Substitutions in an antibody Fv against a DUF721 domain-containing protein

The target is a DUF721 domain-containing protein from an unclassified member of the Parcubacteria group: MQGISGILKSTFNKRSVLSKQVQSGMIVEFVNELIHEYWGKKGAEQAKAKFIKNKILTIFTVNAGMSQEIKFKQNKILETVNTRFDERVLNQLKIVAGGIDKGDDIP

The starting Fv, numbered sequentially along each chain, is: VH: EVQLQQSGAELVKPGASVKLSCKASGYTSKFNVIHWVKQRPGRGLEWIGRIFTPLDTTKYNLKFKSKATLTVDKPSSTAYMQLSSLTSEDSAVYYCARPHLTTLAGFAYWGQGTTLTVSS VL: QAVVTQESALTTSPGETVTLTCRSSTGAVTTSNYANWVQEKPRHLFTGLIGGTSDRVPGVPARFSGSLIGNKAALTITGAQTEDEAIYFCALWYNSQFVFGGGTKLTVL

This is the structural model for those sequences.
């Protein structure tokens, strides 16, 4: 019986905008972990995932070169995230060159 | 290097429950998945289910959904599988496995297995 | 429930190319089935080789490759070596579950 435990998990997920915001933060954090693993510390300085809207994750890069590296890997990144989080949580990456120079002031 | 250390062999009686453990060491992401797999002699492998650590979300093989319960203790990086209402059909070697971080390989790394014997 | 079928046994020789296959009873295997290949050596030593059809685990020798051939997932060993003698399992993702095949015993003579 998926009694009380199953009901509580379902109720929490349905009732909490905070639960969705926490999941979005975890997805962003995981993608930044993937960037570090794919391209090392230097790559992590040149690309950062920032936020998700409508299942589109926005990644800012320092230049067109880094943007092309991420585009080449985009399908693997999307599939890795979606298989890790048990559902399709991302449909697309949006890659914006030039935004990372301003740090986190571009949300 | 990543290693999965499983708990030792269990000898239990029918009707009992048992809790098997799988401790991850070495590099671990907090975005970990632990799969559980059953192997009986001559019967190959059966996937039991998986748990995704940060959200405690689970997927189960329907055959095992009333038999197995997957949990994780995040501070110790230890996954657990509880098997309930044990019968002789539950006698097997049970493995945990986890994916590679950056590839789509879901069963990249395996524990050494835990032998469960259910006997009268 | 889906049944995943593999050759029960195959024999090859050192240096030869051998292909193991993995078929689903429900239809053609596609990339949406996320085919995984796992090697079992004696004393229950399991090692993951490939997932997501063709995505090789770092450290796995390059002679192991995964693909889709016809309607099946395939593991190809290009230039088989004697240490490749093992049991090879595939697993396919179907209806929110992984289903393992029965395993192929590969003999390298």
């Amino acid at each position: 019986m998926q009694g009380i435990s199953g009901i509580l998990k379902s109720t929490f997920n349905k009732r909490s905008v905070l639960s969705k915001q926490v999941q979005s933060g975890m997805i962003v954090e995981f993608v930044n972990e993937l960037i570090h693993e794919y391209w090392g510390k230097k790559g992590a300085e040149q690309a950062k995932a920032k936020f998700i809207k409508n299942k589109i994750l926005t990644i800012f890069t320092v230049n067109a070169g880094m943007s092309q590296e991420i585009k080449f890997k985009q399908n693997k990144i999307l599939e890795t995230v979606n298989t890790r989080f048990d559902e399709r949580v991302l449909n697309q990456l949006k890659i914006v060159a030039g935004g990372i120079d301003k740090g986190d002031d571009i949300p | 290097e990543v290693q999965l250390q499983q708990s030792g062999a269990e000898l239990v009686k029918p009707g009992a429950s048992v809790k098997l453990s799988c401790k991850a060491s070495g590099y671990t992401s907090k975005f970990n998945v632990i799969h559980w797999v059953k192997q009986r002699p001559g019967r190959g492998l059966e996937w039991i289910g998986r748990i995704f650590t940060p959200l405690d979300t689970t997927k189960y093989n329907l055959k095992f959904k009333s038999k197995a319960t997957l949990t994780v203790d995040k501070p110790s990086s230890t996954a657990y599988m509880q098997l309930s209402s044990l019968t002789s059909e539950d006698s097997a070697v049970y493995y945990c496995a986890r994916p590679h971080l950056t590839t789509l390989a879901g069963f990249a790394y395996w524990g050494q297995g835990t032998t469960l014997t259910v006997s009268s | 429930q889906a049944v995943v079928t593999q050759e029960s046994a195959l024999t090859t020789s050192p240096g030869e190319t051998v292909t193991l296959t993995c078929r689903s009873s429900t239809g053609a295997v596609t990339t949406s089935n996320y085919a995984n290949w796992v090697q079992e050596k004696p004393r229950h030593l399991f090692t993951g080789l490939i997932g997501g059809t063709s995505d090789r685990v770092p450290g796995v020798p390059a002679r192991f490759s995964g693909s889709l051939i016809g309607n099946k997932a395939a593991l190809t060993i290009t230039g088989a070596q004697t240490e490749d003698e093992a049991i090879y399992f595939c697993a396919l993702w179907y209806n929110s579950q992984f289903v393992f095949g029965g395993g192929t015993k590969l003999t390298v003579l």

All structures and outcomes here are predictions from a structural model, unverified by experiment.

The first trial makes two substitutions in CDR-H3, VH H100→E and VH L101→H, and computed binding goes down sharply. In the parent sequence, both residues hydrogen-bond to target R84 through their backbones, and VH L101 rests against target E37. The variant cannot be placed reliably, so its contacts are unknown. Adding an acid and removing a hydrophobic side chain near a target glutamate may both be costly, but their effects cannot be separated.

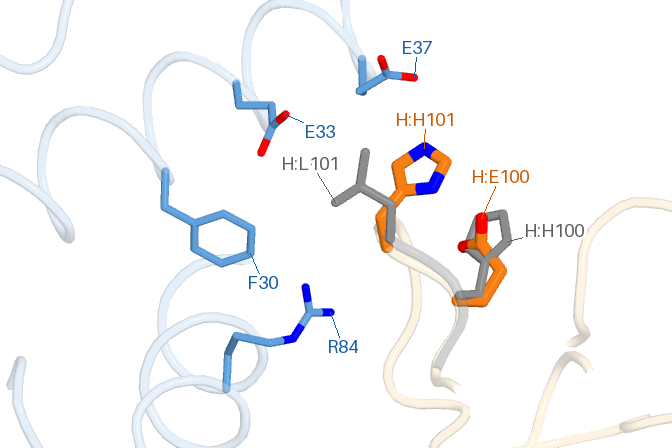
VH H100→E and VH L101→H are overlaid on the parent pose, with old side chains in gray, new ones in orange and target F30, E33, E37 and R84 in blue. The close-ups each come from a single predicted structure, whose polar contacts are dashed; the discussion ignores those that don't recur across predictions.

Next, VH S29→E with VL D55→T scores far below the parent sequence. VH S29 normally hydrogen-bonds to target E33, while VL D55 forms a salt bridge with target K76. No dependable arrangement emerges for the variant. Charge is a plausible cause, since one substitution brings an acid toward another acid and the other takes away a lysine's partner.

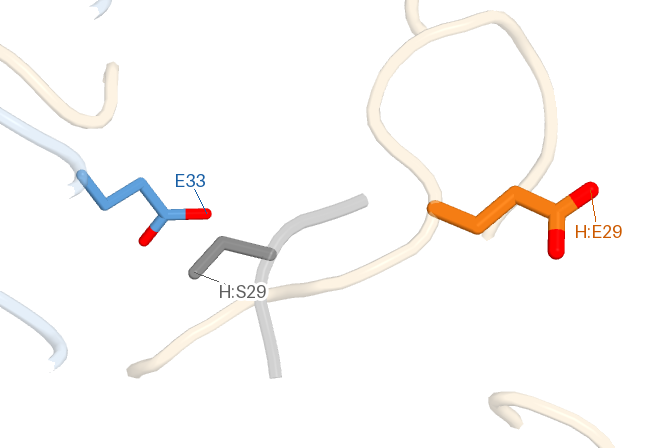
VH S29→E is overlaid on the parent pose beside target E33.

With VH K30→R and VH G106→P, the modelled interface improves. The arginine keeps the lysine's salt bridge to target E29, though not its packing there. Neither glycine nor proline at VH 106 has a lasting target contact, but elsewhere VL Y34 gains a hydrogen bond to target E79. Proline restricts the backbone and might steady CDR-H3, although either substitution could be responsible. Both join the parent sequence.

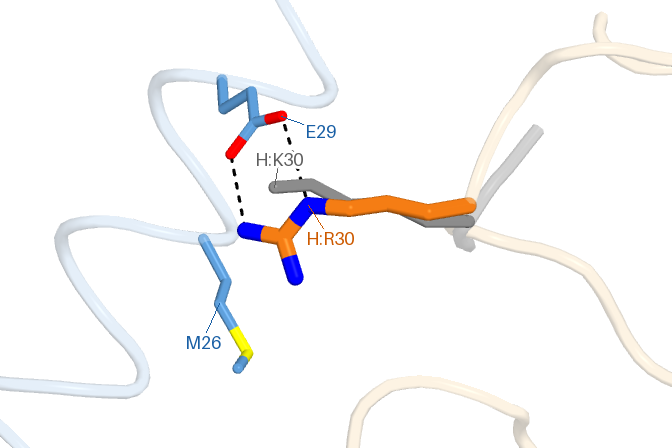
VH K30→R is shown with target M26 and E29.

Pairing VH F31→L with VL D55→N gives a design that is far inferior by the score. VH F31 nestles among target M26, E29, F30, E33 and F85, and its backbone hydrogen-bonds to target R84. VL D55 lies against target K76 and pairs with its charge. The variant's position is too uncertain to interpret, but leucine presumably covers less surface than the ring, and neutral asparagine cannot form a salt bridge.

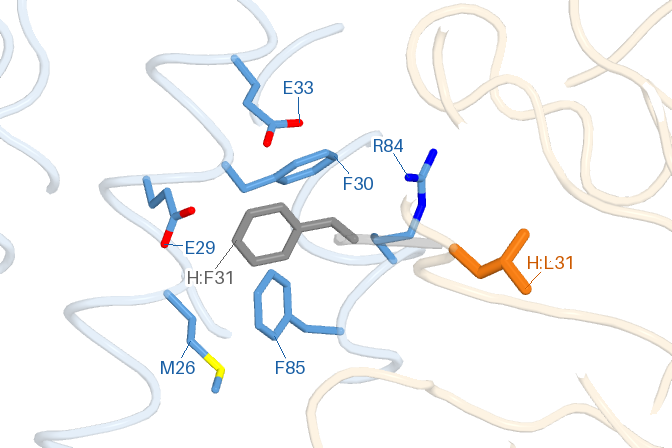
VH F31→L is overlaid on the parent pose among target M26, E29, F30, E33, R84 and F85.

The single substitution VH F52→T, in CDR-H2, sends computed binding down. Phenylalanine lies against target R84 and F85, whereas threonine only grazes R84, and the Fv shifts on the target. A short, polar side chain seems unable to replace the broad face that a ring offers to arginine and phenylalanine.

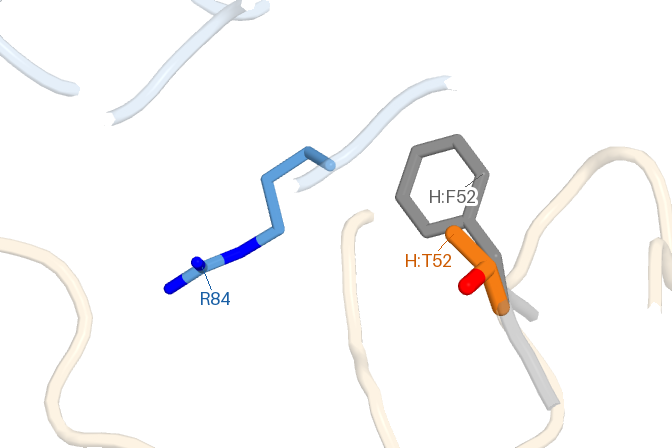
VH F52→T is shown by target R84, with the parent overlaid on the variant's pose.

VH N32→D leaves computed binding about level. Neither residue makes a persistent target contact from this CDR-H1 position, which may be why the extra charge matters little. The parent sequence keeps its asparagine.

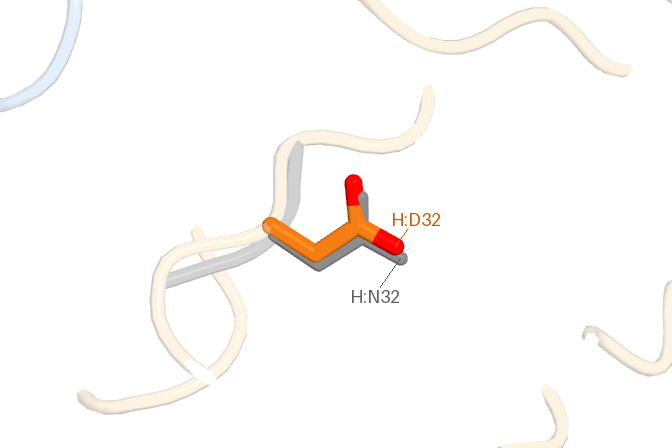
VH N32→D is shown with the parent overlaid on the variant's pose and no target residue near enough to draw.

When VH T102→P and VH L104→I are made together, the modelled interface deteriorates severely. VH T102 sits against target E37 and Y38, with backbone hydrogen bonds to target Y38 and K76, while VH L104 leans on target E79 and T80. The variant has no trustworthy placement. Proline lacks a backbone amide hydrogen and isoleucine branches close to the main chain, so either could disturb this closely fitted stretch of CDR-H3.

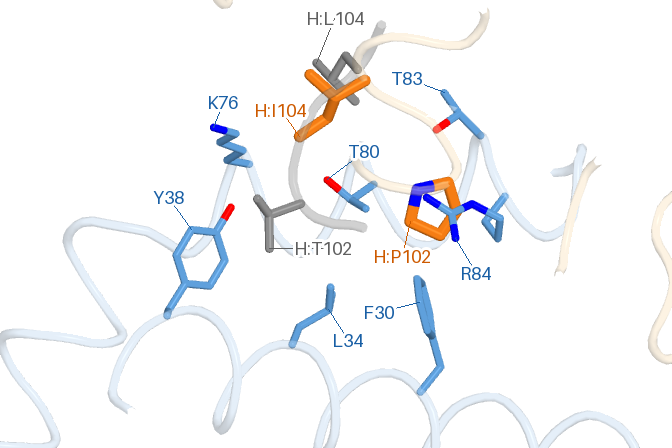
VH T102→P and VH L104→I are overlaid on the parent pose with target F30, L34, Y38, K76, T80, T83 and R84.

The next trial, VH F52→Y, scores far below the parent sequence. Tyrosine lies against target R84 and F85 just as phenylalanine does, so the contacts do not explain the loss. One possibility is that the site accommodates a polar hydroxyl poorly, which would also fit the threonine result.

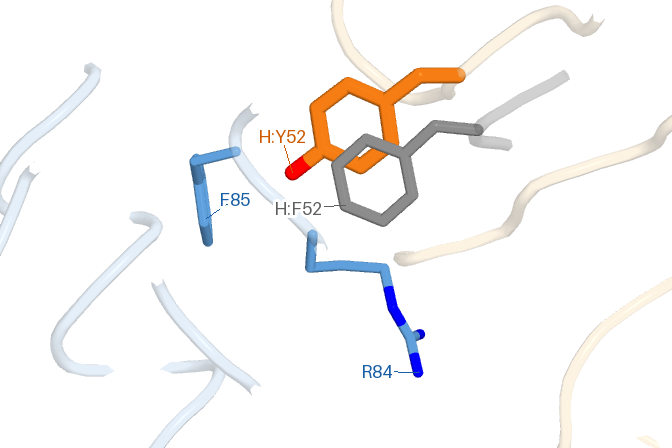
VH F52→Y is shown with target R84 and F85.

Combining VH T103→S with VL Q97→V makes computed binding go up. The threonine only brushes target K76, and the serine only brushes target R84. VL 97, in CDR-L3, has no stable target contact before or after, and VL Y34 stops resting on target E79. These contacts offer no clear reason for the gain. Both substitutions are carried forward.

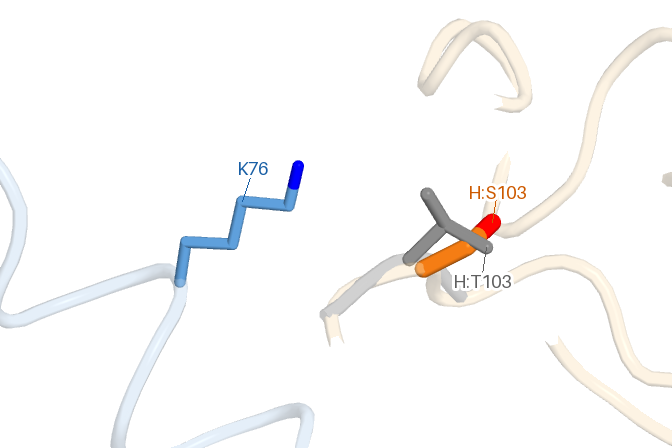
VH T103→S is shown near target K76.

VL W93→K, also in CDR-L3, is superior by the score. The tryptophan has no sustained contact with the target, but lysine forms a salt bridge with target D86. VL S96 gains a hydrogen bond to the same aspartate, and VL Y34 settles back against target E79. In exchange, VH V33 loses its packing against target R84, and VH R50 loses hydrogen bonds to the backbone of target T83 and R84. Giving the acidic loop residue more charged and polar partners appears to outweigh those losses, and the lysine enters the parent sequence.

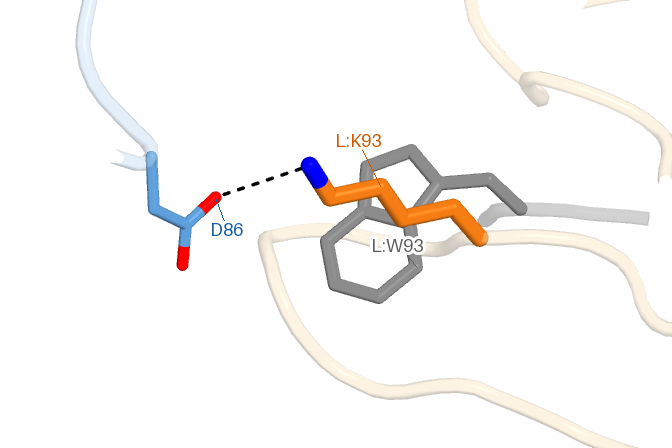
VL W93→K is shown with target D86.

VH F31→Y together with VL Y34→R scores about the same as the parent sequence. The new tyrosine keeps most of the phenylalanine's contacts, losing target F85 but adding a hydrogen bond to target E29. At VL 34, arginine replaces packing against target E79 with a salt bridge and also hydrogen-bonds to target T83. New polar bonds must repay the cost of shedding water, so each change may be neutral, or one may offset the other. Neither is kept.

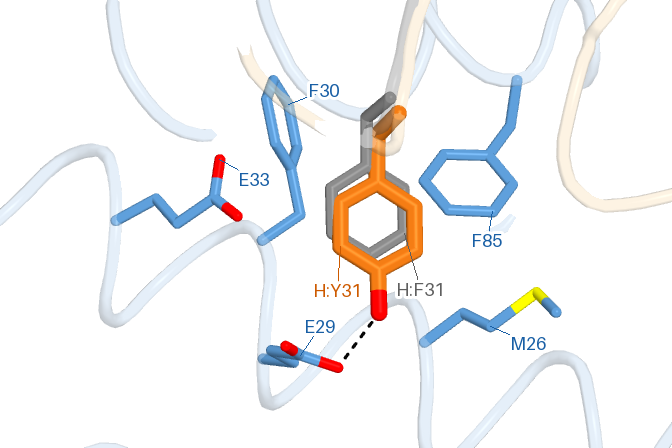
VH F31→Y is shown among target M26, E29, F30, E33 and F85.

After VH L101→V, computed binding is essentially unchanged. Leucine reaches target F30, L34 and E37, and the shorter valine retains only E37 of these, along with the backbone hydrogen bond to target R84. The extra reach therefore seems to add little. Leucine stays in the parent sequence.

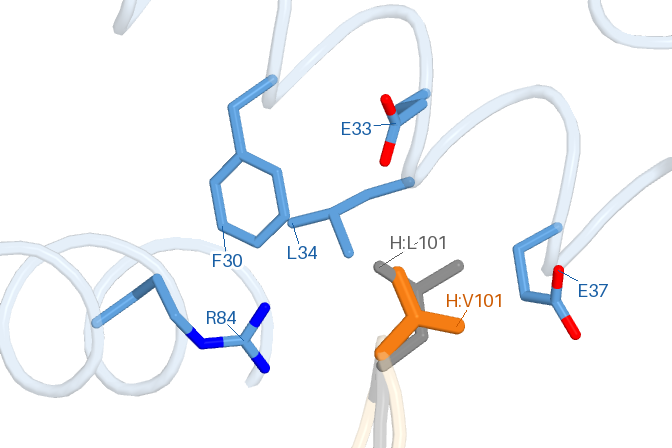
VH L101→V is shown with target F30, E33, L34, E37 and R84.

VH Y27→S, in CDR-H1, scores roughly level with the parent sequence. Tyrosine hydrogen-bonds to target R84, while serine makes no consistent contact. That bond looks dispensable, perhaps because the arginine has other partners in the VH backbone. The substitution is not retained.

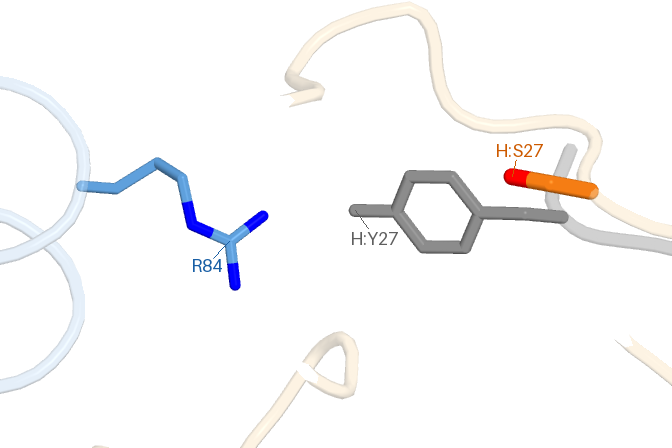
VH Y27→S is shown with target R84.

With VH F52→E, the modelled interface deteriorates. Glutamate gives up the ring's packing against target R84 and F85 and scarcely reaches the arginine, despite their opposite charges. VH H100 and VH L101 also lose their backbone hydrogen bonds to target R84, and VL Y34 comes away from target E79. New packing of VH V33 against target R84 and VL D55 against target K76 does not compensate. Taken with threonine and tyrosine, this suggests that the position needs a large, wholly nonpolar side chain.

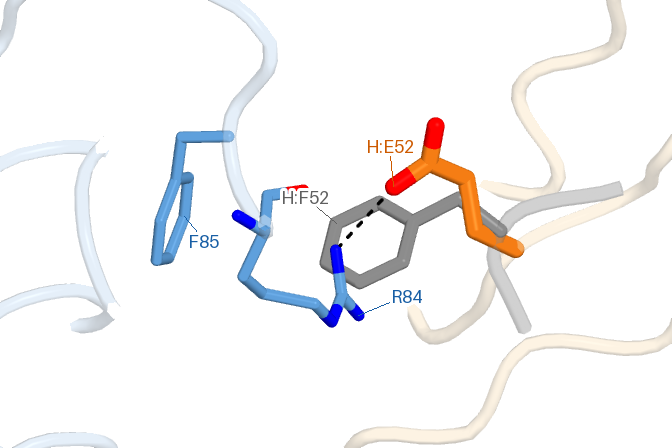
VH F52→E is shown with target R84 and F85.

The pair VH F31→L and VH L104→A is greatly inferior by the score. Leucine at VH 31 still meets target M26, F30 and F85, but loses target E29 and E33 and the backbone hydrogen bond to target R84. Alanine at VH 104 keeps target E79 and touches T83 instead of T80. Elsewhere, the VH T102 backbone exchanges its hydrogen bond to target K76 for one to target T80, and VL Y34 leaves target E79. Both side chains shrink, which probably loosens the fit, though the share of each is unknown.

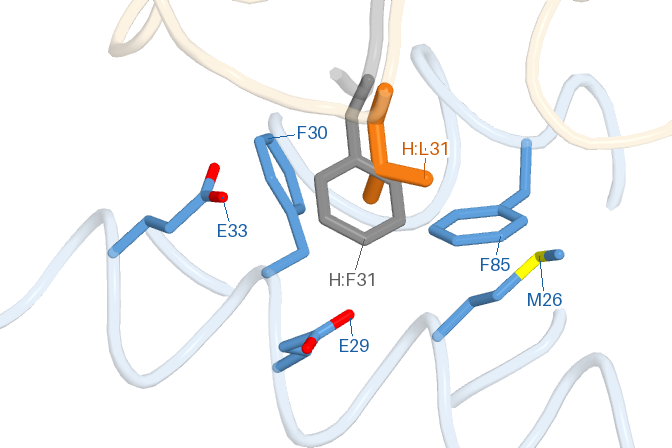
VH F31→L is shown among target M26, E29, F30, E33 and F85.

On its own, VH F31→H brings computed binding down. Histidine still lies against target M26, E29 and F30 and keeps the backbone bond to target R84. It even adds hydrogen bonds to target E33 and the backbone of target M26. However, it no longer packs against target E33 or F85, and VL Y34 loses contact with target E79. The new bonds apparently do not make up for a smaller, more polar ring.

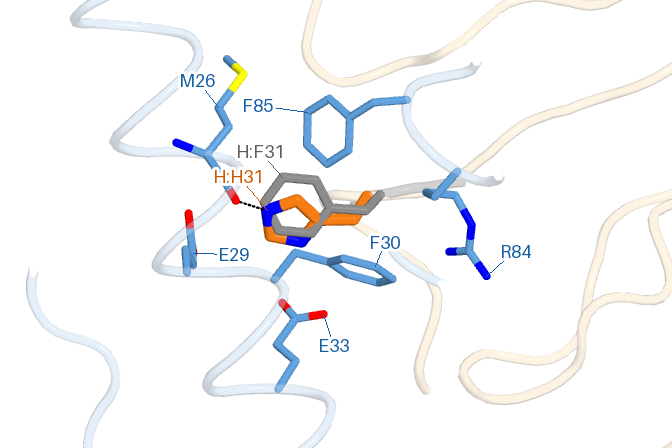
VH F31→H is shown among target M26, E29, F30, E33, R84 and F85.

The best design overall carries VH K30→R, VH T103→S, VH G106→P, VL W93→K and VL Q97→V. It scores far above the starting Fv, and its interface is predicted with confidence.

Its sequence is: VH: EVQLQQSGAELVKPGASVKLSCKASGYTSRFNVIHWVKQRPGRGLEWIGRIFTPLDTTKYNLKFKSKATLTVDKPSSTAYMQLSSLTSEDSAVYYCARPHLTSLAPFAYWGQGTTLTVSS VL: QAVVTQESALTTSPGETVTLTCRSSTGAVTTSNYANWVQEKPRHLFTGLIGGTSDRVPGVPARFSGSLIGNKAALTITGAQTEDEAIYFCALKYNSVFVFGGGTKLTVL

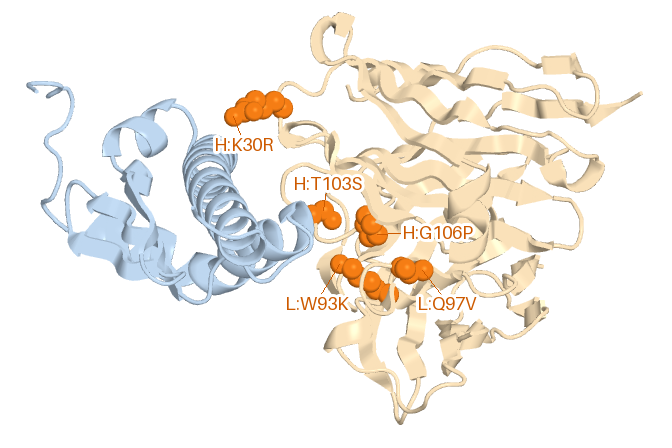
The whole final complex is shown with the target in pale blue, the Fv in pale orange and side chains that differ from the start as orange spheres.

Against this target, the predictions favor aromatic side chains over the patch formed by target M26, F30, R84 and F85. VH 52 does best with phenylalanine, and even tyrosine is a poor replacement. VH 31 prefers phenylalanine to histidine, with tyrosine tolerated in the one pairing tried. CDR-H3 contributes backbone hydrogen bonds from VH 100 to 102 to target R84 and K76, along with nonpolar packing from VH L104 and from leucine or valine at VH 101.

Around that center, the predictions favor complementary charges. Lysine at VL 93 is the best-isolated gain, joining VH R50 and VH K59 at target D86, while a basic residue at VH 30 pairs with target E29 and VL D55 pairs with target K76. On the weaker evidence of paired substitutions, they discourage acids at VH 29 or 100, leucine at VH 31, histidine at VH 101, proline at VH 102, and replacing VH L104 or VL D55. Above all, they disfavor trading the central nonpolar packing for polar groups.